The target is a DUF3703 domain-containing protein from Betaproteobacteria.

Target sequence: MTPGSQRAMAFAAAMAEARHHLAAAQPMAAMPLLQRAHVLGQRDIGLHLRVHLLMLRAAWALRDGRELRGQLLRLVLTPIGHLSGRLPLGNIGTSDVSPFEPMALPPDMAHLLHDDKP

Starting binder sequence: GFLLYFARRSRRSSGSRRSRRLRRRLVRAYRRALRLRDAEDSAANRRELSEVAAEYWRLRMYGRRYLGGNDPDFRRAFHELQYVIFAAQGRLA

Backbone model:
């Protein structure tokens, strides 16, 4: 199985599990899964936006105003980032990090992201 | 490694009660995440990973609310814990 296919499967699994937690009123358990999905899906504008929409839903469930504002900002910045080509590796997508700041990743995630480089 | 380093700083800290409590809870969550990173895939371990992930998020909210979120040691600790949770999620998913 190619790293790109493994990445898509890992993204889908993280998103499905996060949706399960949100449906069960467990937004705190959902957020780290959404951070993982953000790292895995940030190359694709559609997947990237879908992650931020679920993060917004989770932030609403948490009543976390700072996170809500951060996710609204990122919904605006995501298309700009894709058009400009400025997508830092390993960004977790939550309000406590700069949207342009790269972050260290475990080797399995770094491998999945690295092998898509032309 | 990081756990030993951060635990030693916790013992030497003379900071506020909230700071010491946050540090102890972070060390505990980090130990749980490390064990889960290396654990077999089971329903019990997947449930515990969800609990550790929820605790991680609770601790981030607590630190932001009561300690301002600017302490570089806590920022590093949160990033290190998140790194191990990612690794565990890759093994237990």
């Amino acid at each position: 199985m190619t790293p790109g296919s493994q990445r898509a499967m890992a993204f889908a699994a993280a998103m499905a599990e996060a949706r399960h937690h949100l449906a069960a009123a467990q937004p705190m358990a959902a957020m780290p899964l959404l951070q993982r999905a953000h790292v895995l899906g940030q190359r694709d504008i559609g997947l990237h936006l879908r992650v931020h929409l679920l993060m917004l839903r989770a932030a609403w469930a948490l009543r976390d105003g700072r996170e809500l504002r951060g996710q609204l900002l990122r919904l605006v910045l995501t298309p700009i980032g894709h058009l400009s080509g400025r997508l830092p590796l390993g960004n977790i997508g939550t309000s406590d990090v700069s949207p342009f700041e790269p972050m260290a990743l475990p080797p399995d995630m770094a491998h999945l992201l690295h092998d898509d480089k032309p | 490694g990081f756990l030993l380093y951060f635990a030693r700083r916790s013992r030497r800290s003379s900071g506020s009660r909230r700071s010491r409590r946050l540090r102890r809870r972070l060390v505990r969550a980090y130990r749980r995440a490390l064990r889960l990173r290396d654990a077999e895939d089971s329903a019990a371990n997947r449930r515990e990973l969800s609990e550790v992930a929820a605790e991680y998020w609770r601790l981030r909210m607590y630190g932001r609310r009561y300690l301002g979120g600017n302490d570089p040691d806590f920022r590093r600790a949160f990033h290190e814990l998140q790194y191990v949770i990612f690794a565990a999620q890759g093994r237990l998913a």

All structures here are computed rather than measured, as is every verdict on whether a change strengthens, weakens or preserves binding.

## Mutant 1

What does p.Arg58Tyr + p.Arg60Asn + p.Met61Leu do to the starting binder, the first template?

It is predicted to be harmful. All three sites lie in binder helix 3. Tyr58 rests on the target's Met28 as arginine did, and Leu61 trades contact with target Leu62 for Asp64. Asn60, short and neutral, only grazes target Asp96, where arginine formed a salt bridge. That loss is a plausible cause, though the substitutions are not tested separately.

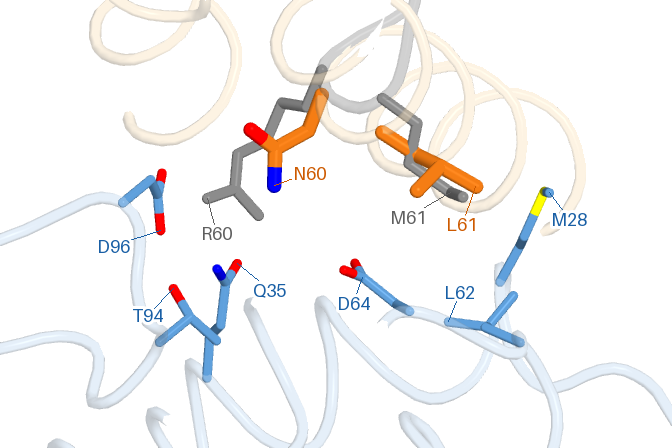
The sites of p.Met61Leu and p.Arg60Asn near target Leu62, Asp64 and Asp96, with old side chains gray, new ones orange and target residues blue. Dashes in these pictures mark polar contacts in a single prediction; the text follows the consensus of the predictions, so the two can differ.

## Mutant 2

How does the template respond to p.Tyr56Asp + p.Ile85Leu?

The mutant is expected to be a weaker binder. In helix 3, Tyr56 lies against the target's Pro32, whereas aspartate merely brushes target Gln35. In helix 4, position 85 goes from a faint touch on Pro32 to no lasting contact. Replacing an aromatic ring with a small, charged group beside a nonpolar proline seems the likelier problem.

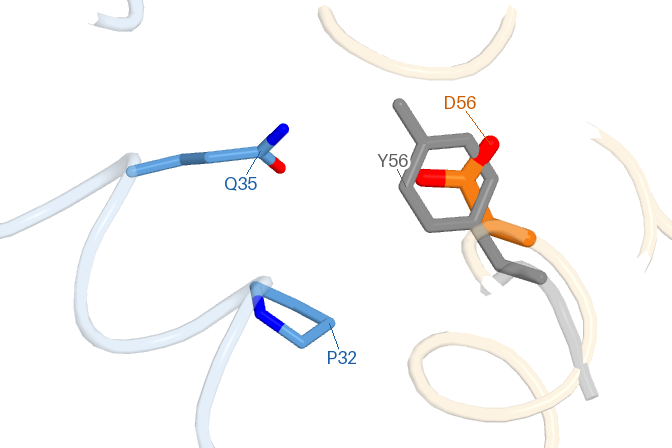
The p.Tyr56Asp substitution beside target Pro32 and Gln35.

## Mutant 3

What follows from p.Ala53Ser + p.Arg64Glu + p.Tyr83Trp?

The set is predicted to be very harmful, and the mutant cannot be placed reliably on the target. In the template, Ala53 meets target Pro32, Arg64 pairs with target Asp64, and Tyr83 covers the target loop from Ala104 to Pro106. Glutamate could repel Asp64 and tryptophan could crowd the loop, but both explanations are conjecture.

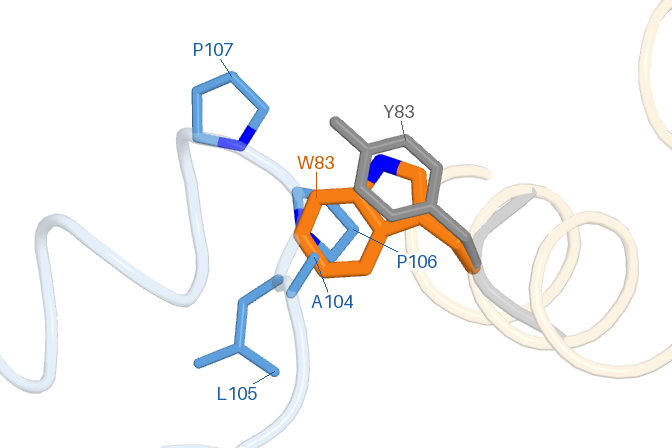
The p.Tyr83Trp substitution, overlaid on the template's pose, near target Ala104, Leu105 and Pro106.

## Mutant 4

What happens with p.Tyr83His + p.Phe86Trp, both in helix 4?

A stronger binder is expected, and it becomes the template. The smaller His83 keeps contact with target Pro106 while giving up Ala104 and Leu105. Trp86 retains most of phenylalanine's target neighbors: Gln35, Arg36, Ile92, Pro106 and Met109. Its ring NH also donates a hydrogen bond to the backbone of Pro32, which phenylalanine cannot do. This may explain the gain, although His83 could share the credit.

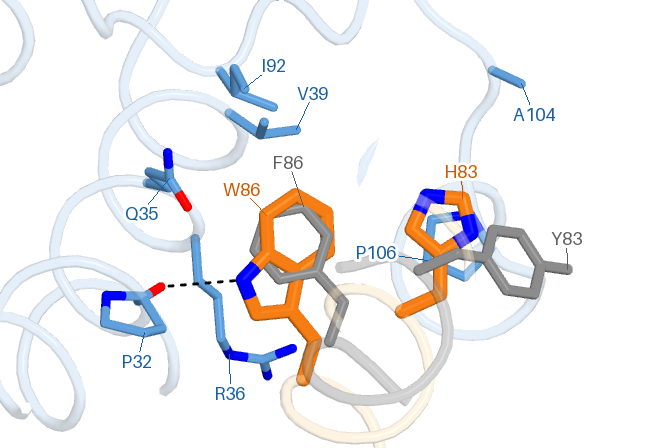
The p.Phe86Trp and p.Tyr83His substitutions among target Pro32, Gln35, Arg36, Ile92 and Pro106.

## Mutant 5

Where does p.Trp57Leu + p.Ala87Ile lead?

It is expected to give a much weaker binder, with no dependable model of the complex. The template's Trp57, in helix 3, spans target Met28, Met31, Leu62 and Thr94, while Ala87 only skims target Asp108. Leucine is probably too small to cover that broad, mostly nonpolar patch, though added bulk at position 87 may also matter.

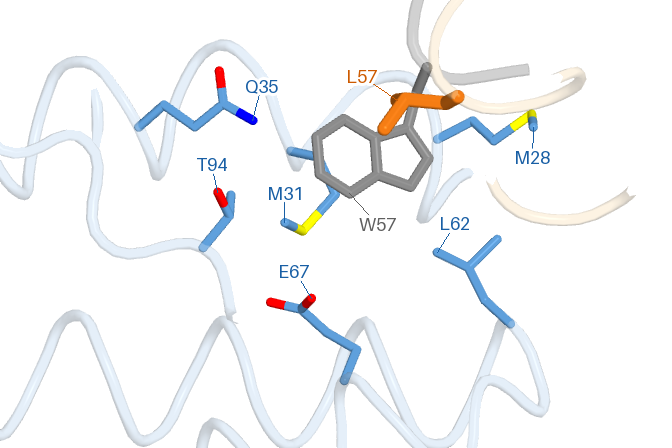
The p.Trp57Leu substitution near target Met28, Met31, Leu62 and Thr94.

## Mutant 6

How does p.Ala53Ile + p.Gln82Arg + p.His83Arg fare?

This combination is predicted to be severely harmful, leaving the binding arrangement uncertain. In the template, Ala53 and His83 sit against target Pro32 and Pro106 respectively, and Gln82 hydrogen-bonds to target Gln35. All three replacements are larger, and the arginines bring charge near nonpolar surfaces, so crowding or buried charge could be responsible.

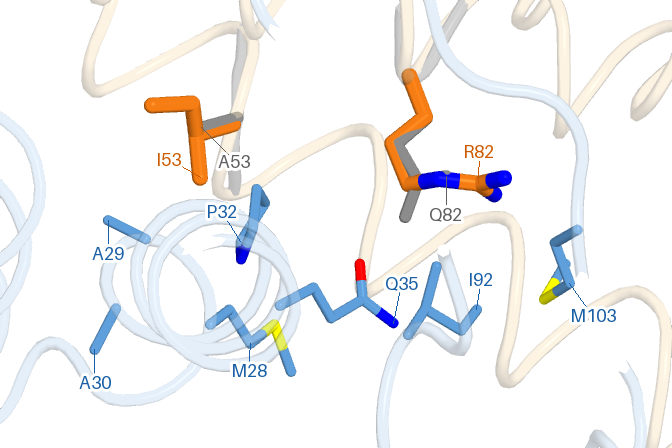
The p.Gln82Arg and p.Ala53Ile substitutions, overlaid on the template's pose, around target Ala29, Pro32 and Gln35.

## Mutant 7

What is the effect of p.Gln82Met + p.Ile85Arg + p.Gly90Leu along helix 4?

Predicted binding falls sharply, and no trustworthy complex emerges. Methionine cannot reproduce Gln82's hydrogen bond to target Gln35. Ile85 and Gly90 have only glancing contacts, with target Pro32 and Arg36 respectively, so their longer replacements may lack room. The contacts do not single out a cause.

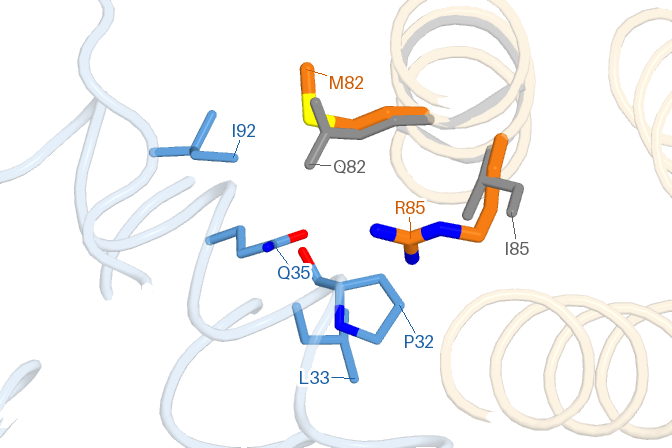
The p.Gln82Met and p.Ile85Arg substitutions, overlaid on the template's pose, near target Pro32, Leu33 and Gln35.

## Mutant 8

Does p.Arg58Lys alone change anything?

It is predicted to be harmless but no real help, so the template keeps arginine. Lysine leans on target Met28 just as arginine does, suggesting that either long side chain can supply the contact. A backbone hydrogen bond between binder Trp86 and target Arg36 disappears without evident cost.

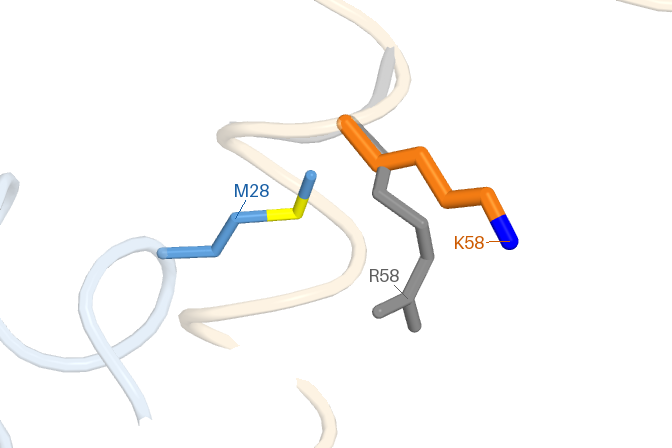
The p.Arg58Lys substitution next to target Met28.

## Mutant 9

What comes of p.Arg60Gln + p.Arg64Gly + p.Gln89Glu?

The mutant is expected to bind far more weakly, and its position on the target is unresolved. The template's salt bridges from Arg60 to target Asp96 and from Arg64 to target Asp64 can no longer form. Glycine may also loosen helix 3, while Glu89 puts a charge where glutamine meets target Leu33. Any of these could contribute.

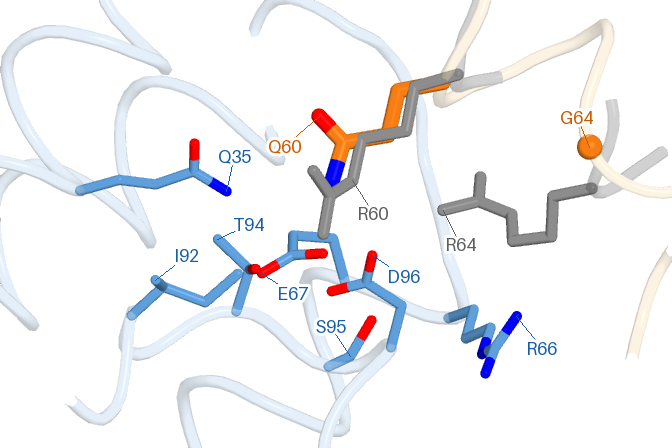
The p.Arg60Gln and p.Arg64Gly substitutions, overlaid on the template's pose, near target Arg66, Glu67 and Asp96.

## Mutant 10

What about p.Arg60Gln + p.Trp86Val?

The pair is predicted to be highly harmful and yields no credible bound structure. Valine has neither tryptophan's reach across target Gln35, Arg36, Ile92, Pro106 and Met109 nor its donor for the Pro32 backbone. Emptying that site is a likely cause, but Gln60 also forfeits the salt bridge to target Asp96.

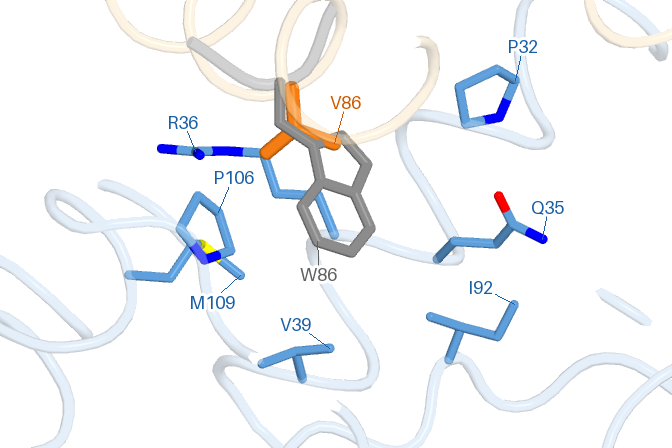
The p.Trp86Val substitution, overlaid on the template's pose, among target Pro32, Arg36, Ile92, Pro106 and Met109.

## Mutant 11

How does p.Arg60His + p.His79Leu + p.Ile85Leu compare with the template?

It is predicted to be helpful, and all three substitutions carry forward. His60 replaces the salt bridge to target Asp96 with a hydrogen bond and close contact, so arginine is not essential there. In helix 4, Leu79 keeps histidine's contact with target Met103, a natural partner for a nonpolar side chain, while Leu85 has no persistent partner. Binder Tyr56 gains a hydrogen bond to target Gln35. No single substitution can be credited.

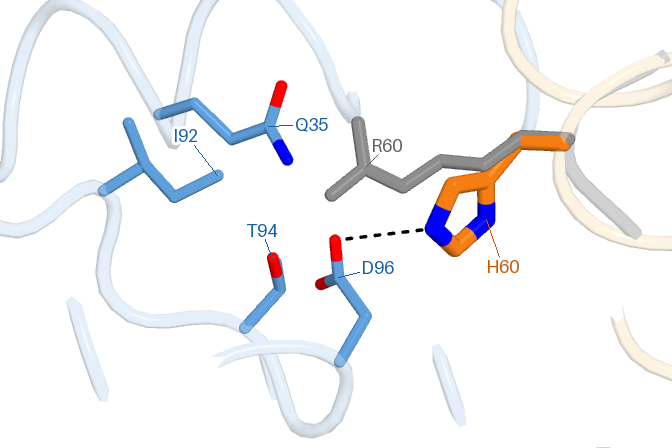
The p.Arg60His substitution near target Thr94 and Asp96.

## Mutant 12

What results from p.Leu79Phe + p.Gln82Leu + p.Ala93Gly?

The set is predicted to be harmless, with no clear gain, and the template stays. Phe79 reaches target Ile92 as well as Met103. Leu82 exchanges the hydrogen bond to target Gln35 for contact with Pro32, and the terminal Gly93 loses alanine's faint touch on target Glu17. Binder His60 also loses its hydrogen bond to Asp96. Gains and losses may be cancelling.

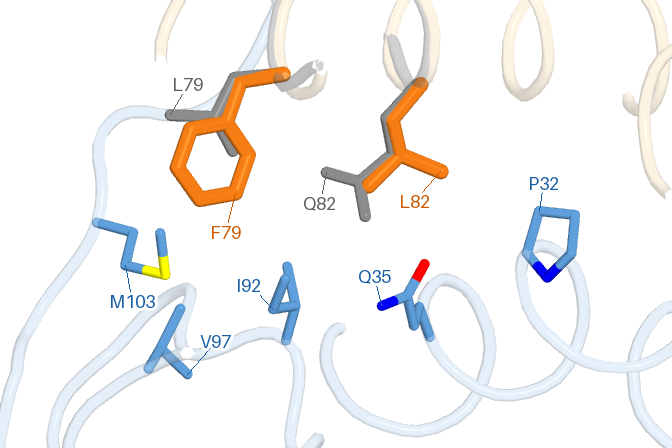
The p.Gln82Leu and p.Leu79Phe substitutions near target Pro32, Gln35, Ile92 and Met103.

## Mutant 13

What does p.Tyr56Arg + p.Gln89Asn bring?

A far weaker binder is expected, with no reliable placement. The template's Tyr56 both covers target Pro32 and hydrogen-bonds to Gln35, and Gln89 rests against target Leu33. Arginine, like aspartate earlier, may be a poor stand-in for the aromatic ring, and asparagine may be too short to reach Leu33.

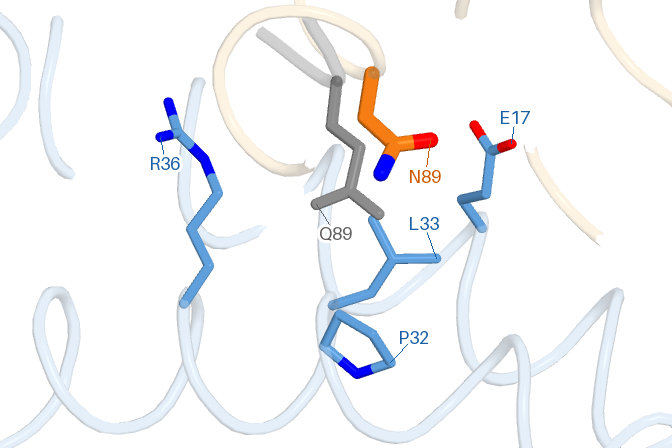
The p.Gln89Asn substitution near target Leu33 and Arg36.

## Mutant 14

How does the binder take p.Met61Leu + p.Arg64Val + p.Gln82Phe?

The prediction is that it is very harmful, and the bound arrangement is in doubt. Met61 has only slight target contacts to lose. Valine, however, removes Arg64's salt bridge to target Asp64, and phenylalanine puts a rigid ring where Gln82 bonds to target Gln35. Every replacement of Arg64 so far accompanies a large predicted loss, though always alongside other substitutions.

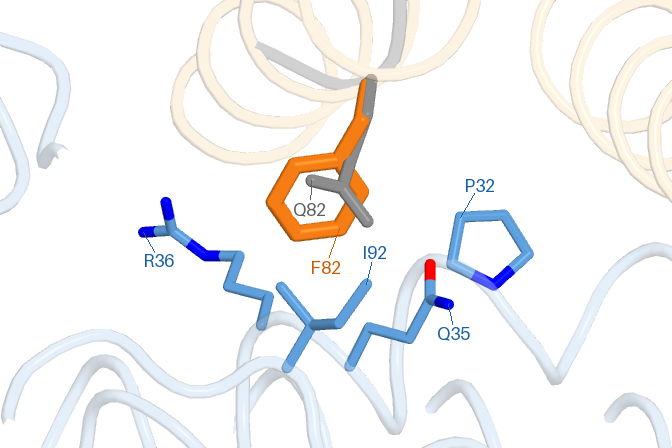
The p.Gln82Phe substitution, overlaid on the template's pose, among target Pro32, Gln35 and Ile92.

## Mutant 15

What does p.His83Gln do by itself?

It is predicted to be harmful. Glutamine still touches target Pro106, but a flat histidine ring may fit against the proline better than a flexible amide does. Elsewhere, binder Tyr56 loses its hydrogen bond to target Gln35, while Leu85 and Trp86 pick up contacts with target Pro32 and Val39 respectively. Extra contacts evidently need not mean a better design.

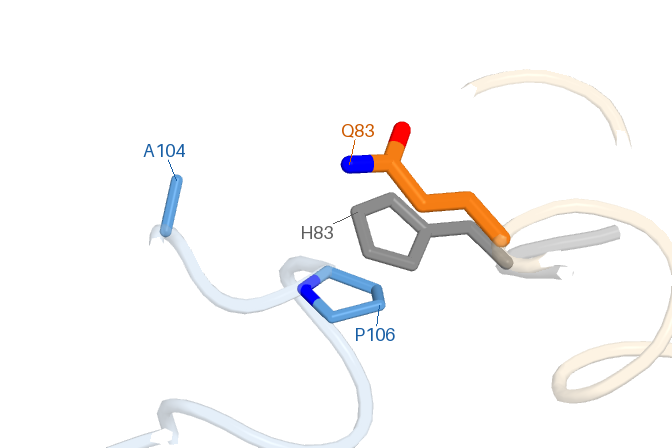
The p.His83Gln substitution beside target Ala104 and Pro106.

## Mutant 16

And p.Gln82Leu on its own?

This mutant is expected to be a stronger binder and becomes the template. Leucine gives up the hydrogen bond to target Gln35 and nestles among Pro32, Gln35 and Ile92. Binder Tyr56 also settles against Gln35, while His60 loses its hydrogen bond to Asp96. Filling this site with a moderately sized nonpolar group appears to outweigh the lost bonds. The result suggests that Phe79, Gly93 or both masked the benefit in mutant 12.

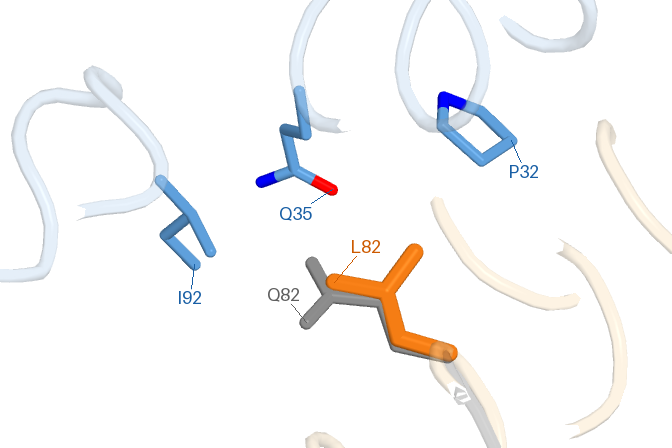
The p.Gln82Leu substitution among target Pro32, Gln35 and Ile92.

## Mutant 17

What is the outcome of p.Arg75Met + p.Leu79Phe + p.Gly90Ser in helix 4?

Weaker binding is expected. Methionine drops Arg75's salt bridge to target Glu101 and only grazes Asp96. Phe79 again reaches target Ile92, but binder Leu82 loses its own contact there, hinting that the two compete for space. Ser90, like glycine, hardly meets target Arg36. Either the lost charge pair or the crowding could explain the decline.

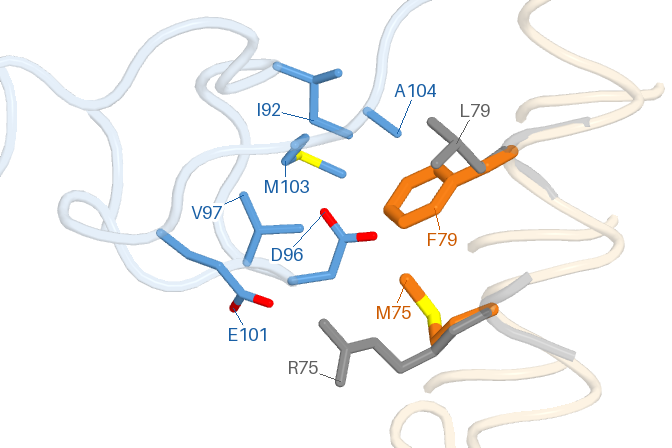
The p.Leu79Phe and p.Arg75Met substitutions near target Ile92, Asp96, Glu101 and Met103.

## Mutant 18

How does p.Trp57Met + p.Gln89Leu turn out?

It is predicted to be strongly harmful. Met57 keeps target Met28 and Met31 but does not reach Thr94, while Leu89 touches target Leu33 as glutamine did. Binder Tyr56 and Leu82 both lose nonpolar contact with target Gln35, and new polar contacts from His60 and Arg64 do not compensate. As in mutant 5, losing the broad tryptophan ring is the likelier cause, though it is not isolated.

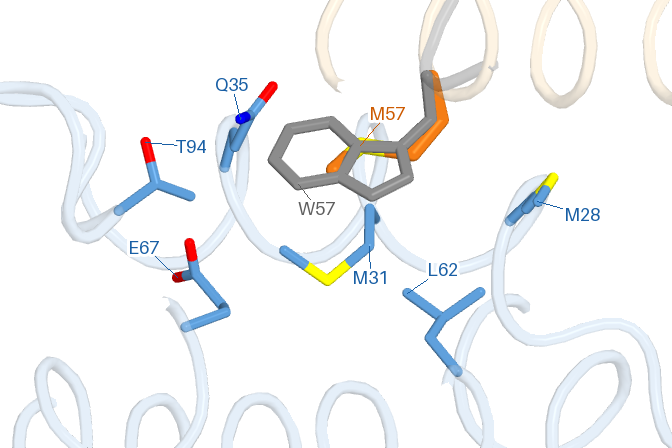
The p.Trp57Met substitution near target Met28, Met31 and Thr94.

## The resulting design

The best design overall is mutant 16, expected to be a much stronger binder than the start, with a confidently modelled interface. It carries p.Arg60His + p.His79Leu + p.Gln82Leu + p.Tyr83His + p.Ile85Leu + p.Phe86Trp.

Final binder sequence: GFLLYFARRSRRSSGSRRSRRLRRRLVRAYRRALRLRDAEDSAANRRELSEVAAEYWRLHMYGRRYLGGNDPDFRRAFLELLHVLWAAQGRLA

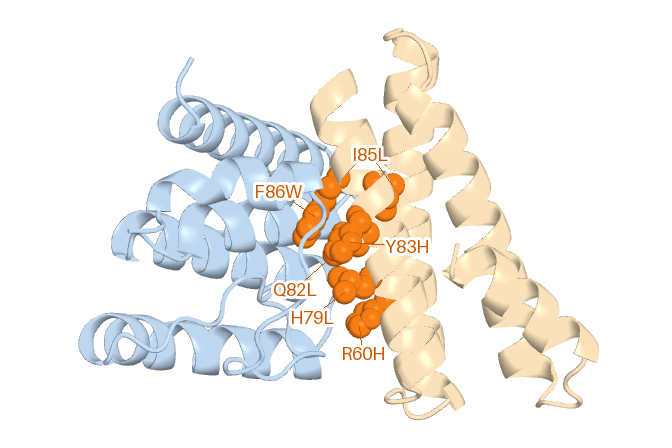
The whole final complex, with the target pale blue, the binder pale orange and side chains that differ from the start as orange spheres.

The predictions favor a binder whose helices 3 and 4 each present a tryptophan. Trp57 covers target Met28, Met31 and Thr94. Trp86 lies among Gln35, Arg36, Val39, Ile92, Pro106 and Met109 and hydrogen-bonds to the Pro32 backbone. Around the target's Pro32, they favor a small Ala53, an aromatic Tyr56 and a nonpolar Leu82. Along the target's loop, Leu79 suits Met103, and His83 meets Pro106 and, in the final model, bonds to the Ala104 backbone.

At the edges, the favored designs answer the target's acidic residues with Arg64 opposite Asp64, Arg75 opposite Glu101, and histidine or arginine at position 60 opposite Asp96. They also keep Ser50 bonded to target His21 and Gln89 against Leu33, while position 58 accepts arginine or lysine.

The predictions discourage shrinking either tryptophan, placing charged side chains near Pro32, removing the arginine salt bridges at positions 64 and 75, and putting glutamine at position 83. Only the last is tested alone, so the other warnings rest on substitutions made in combination.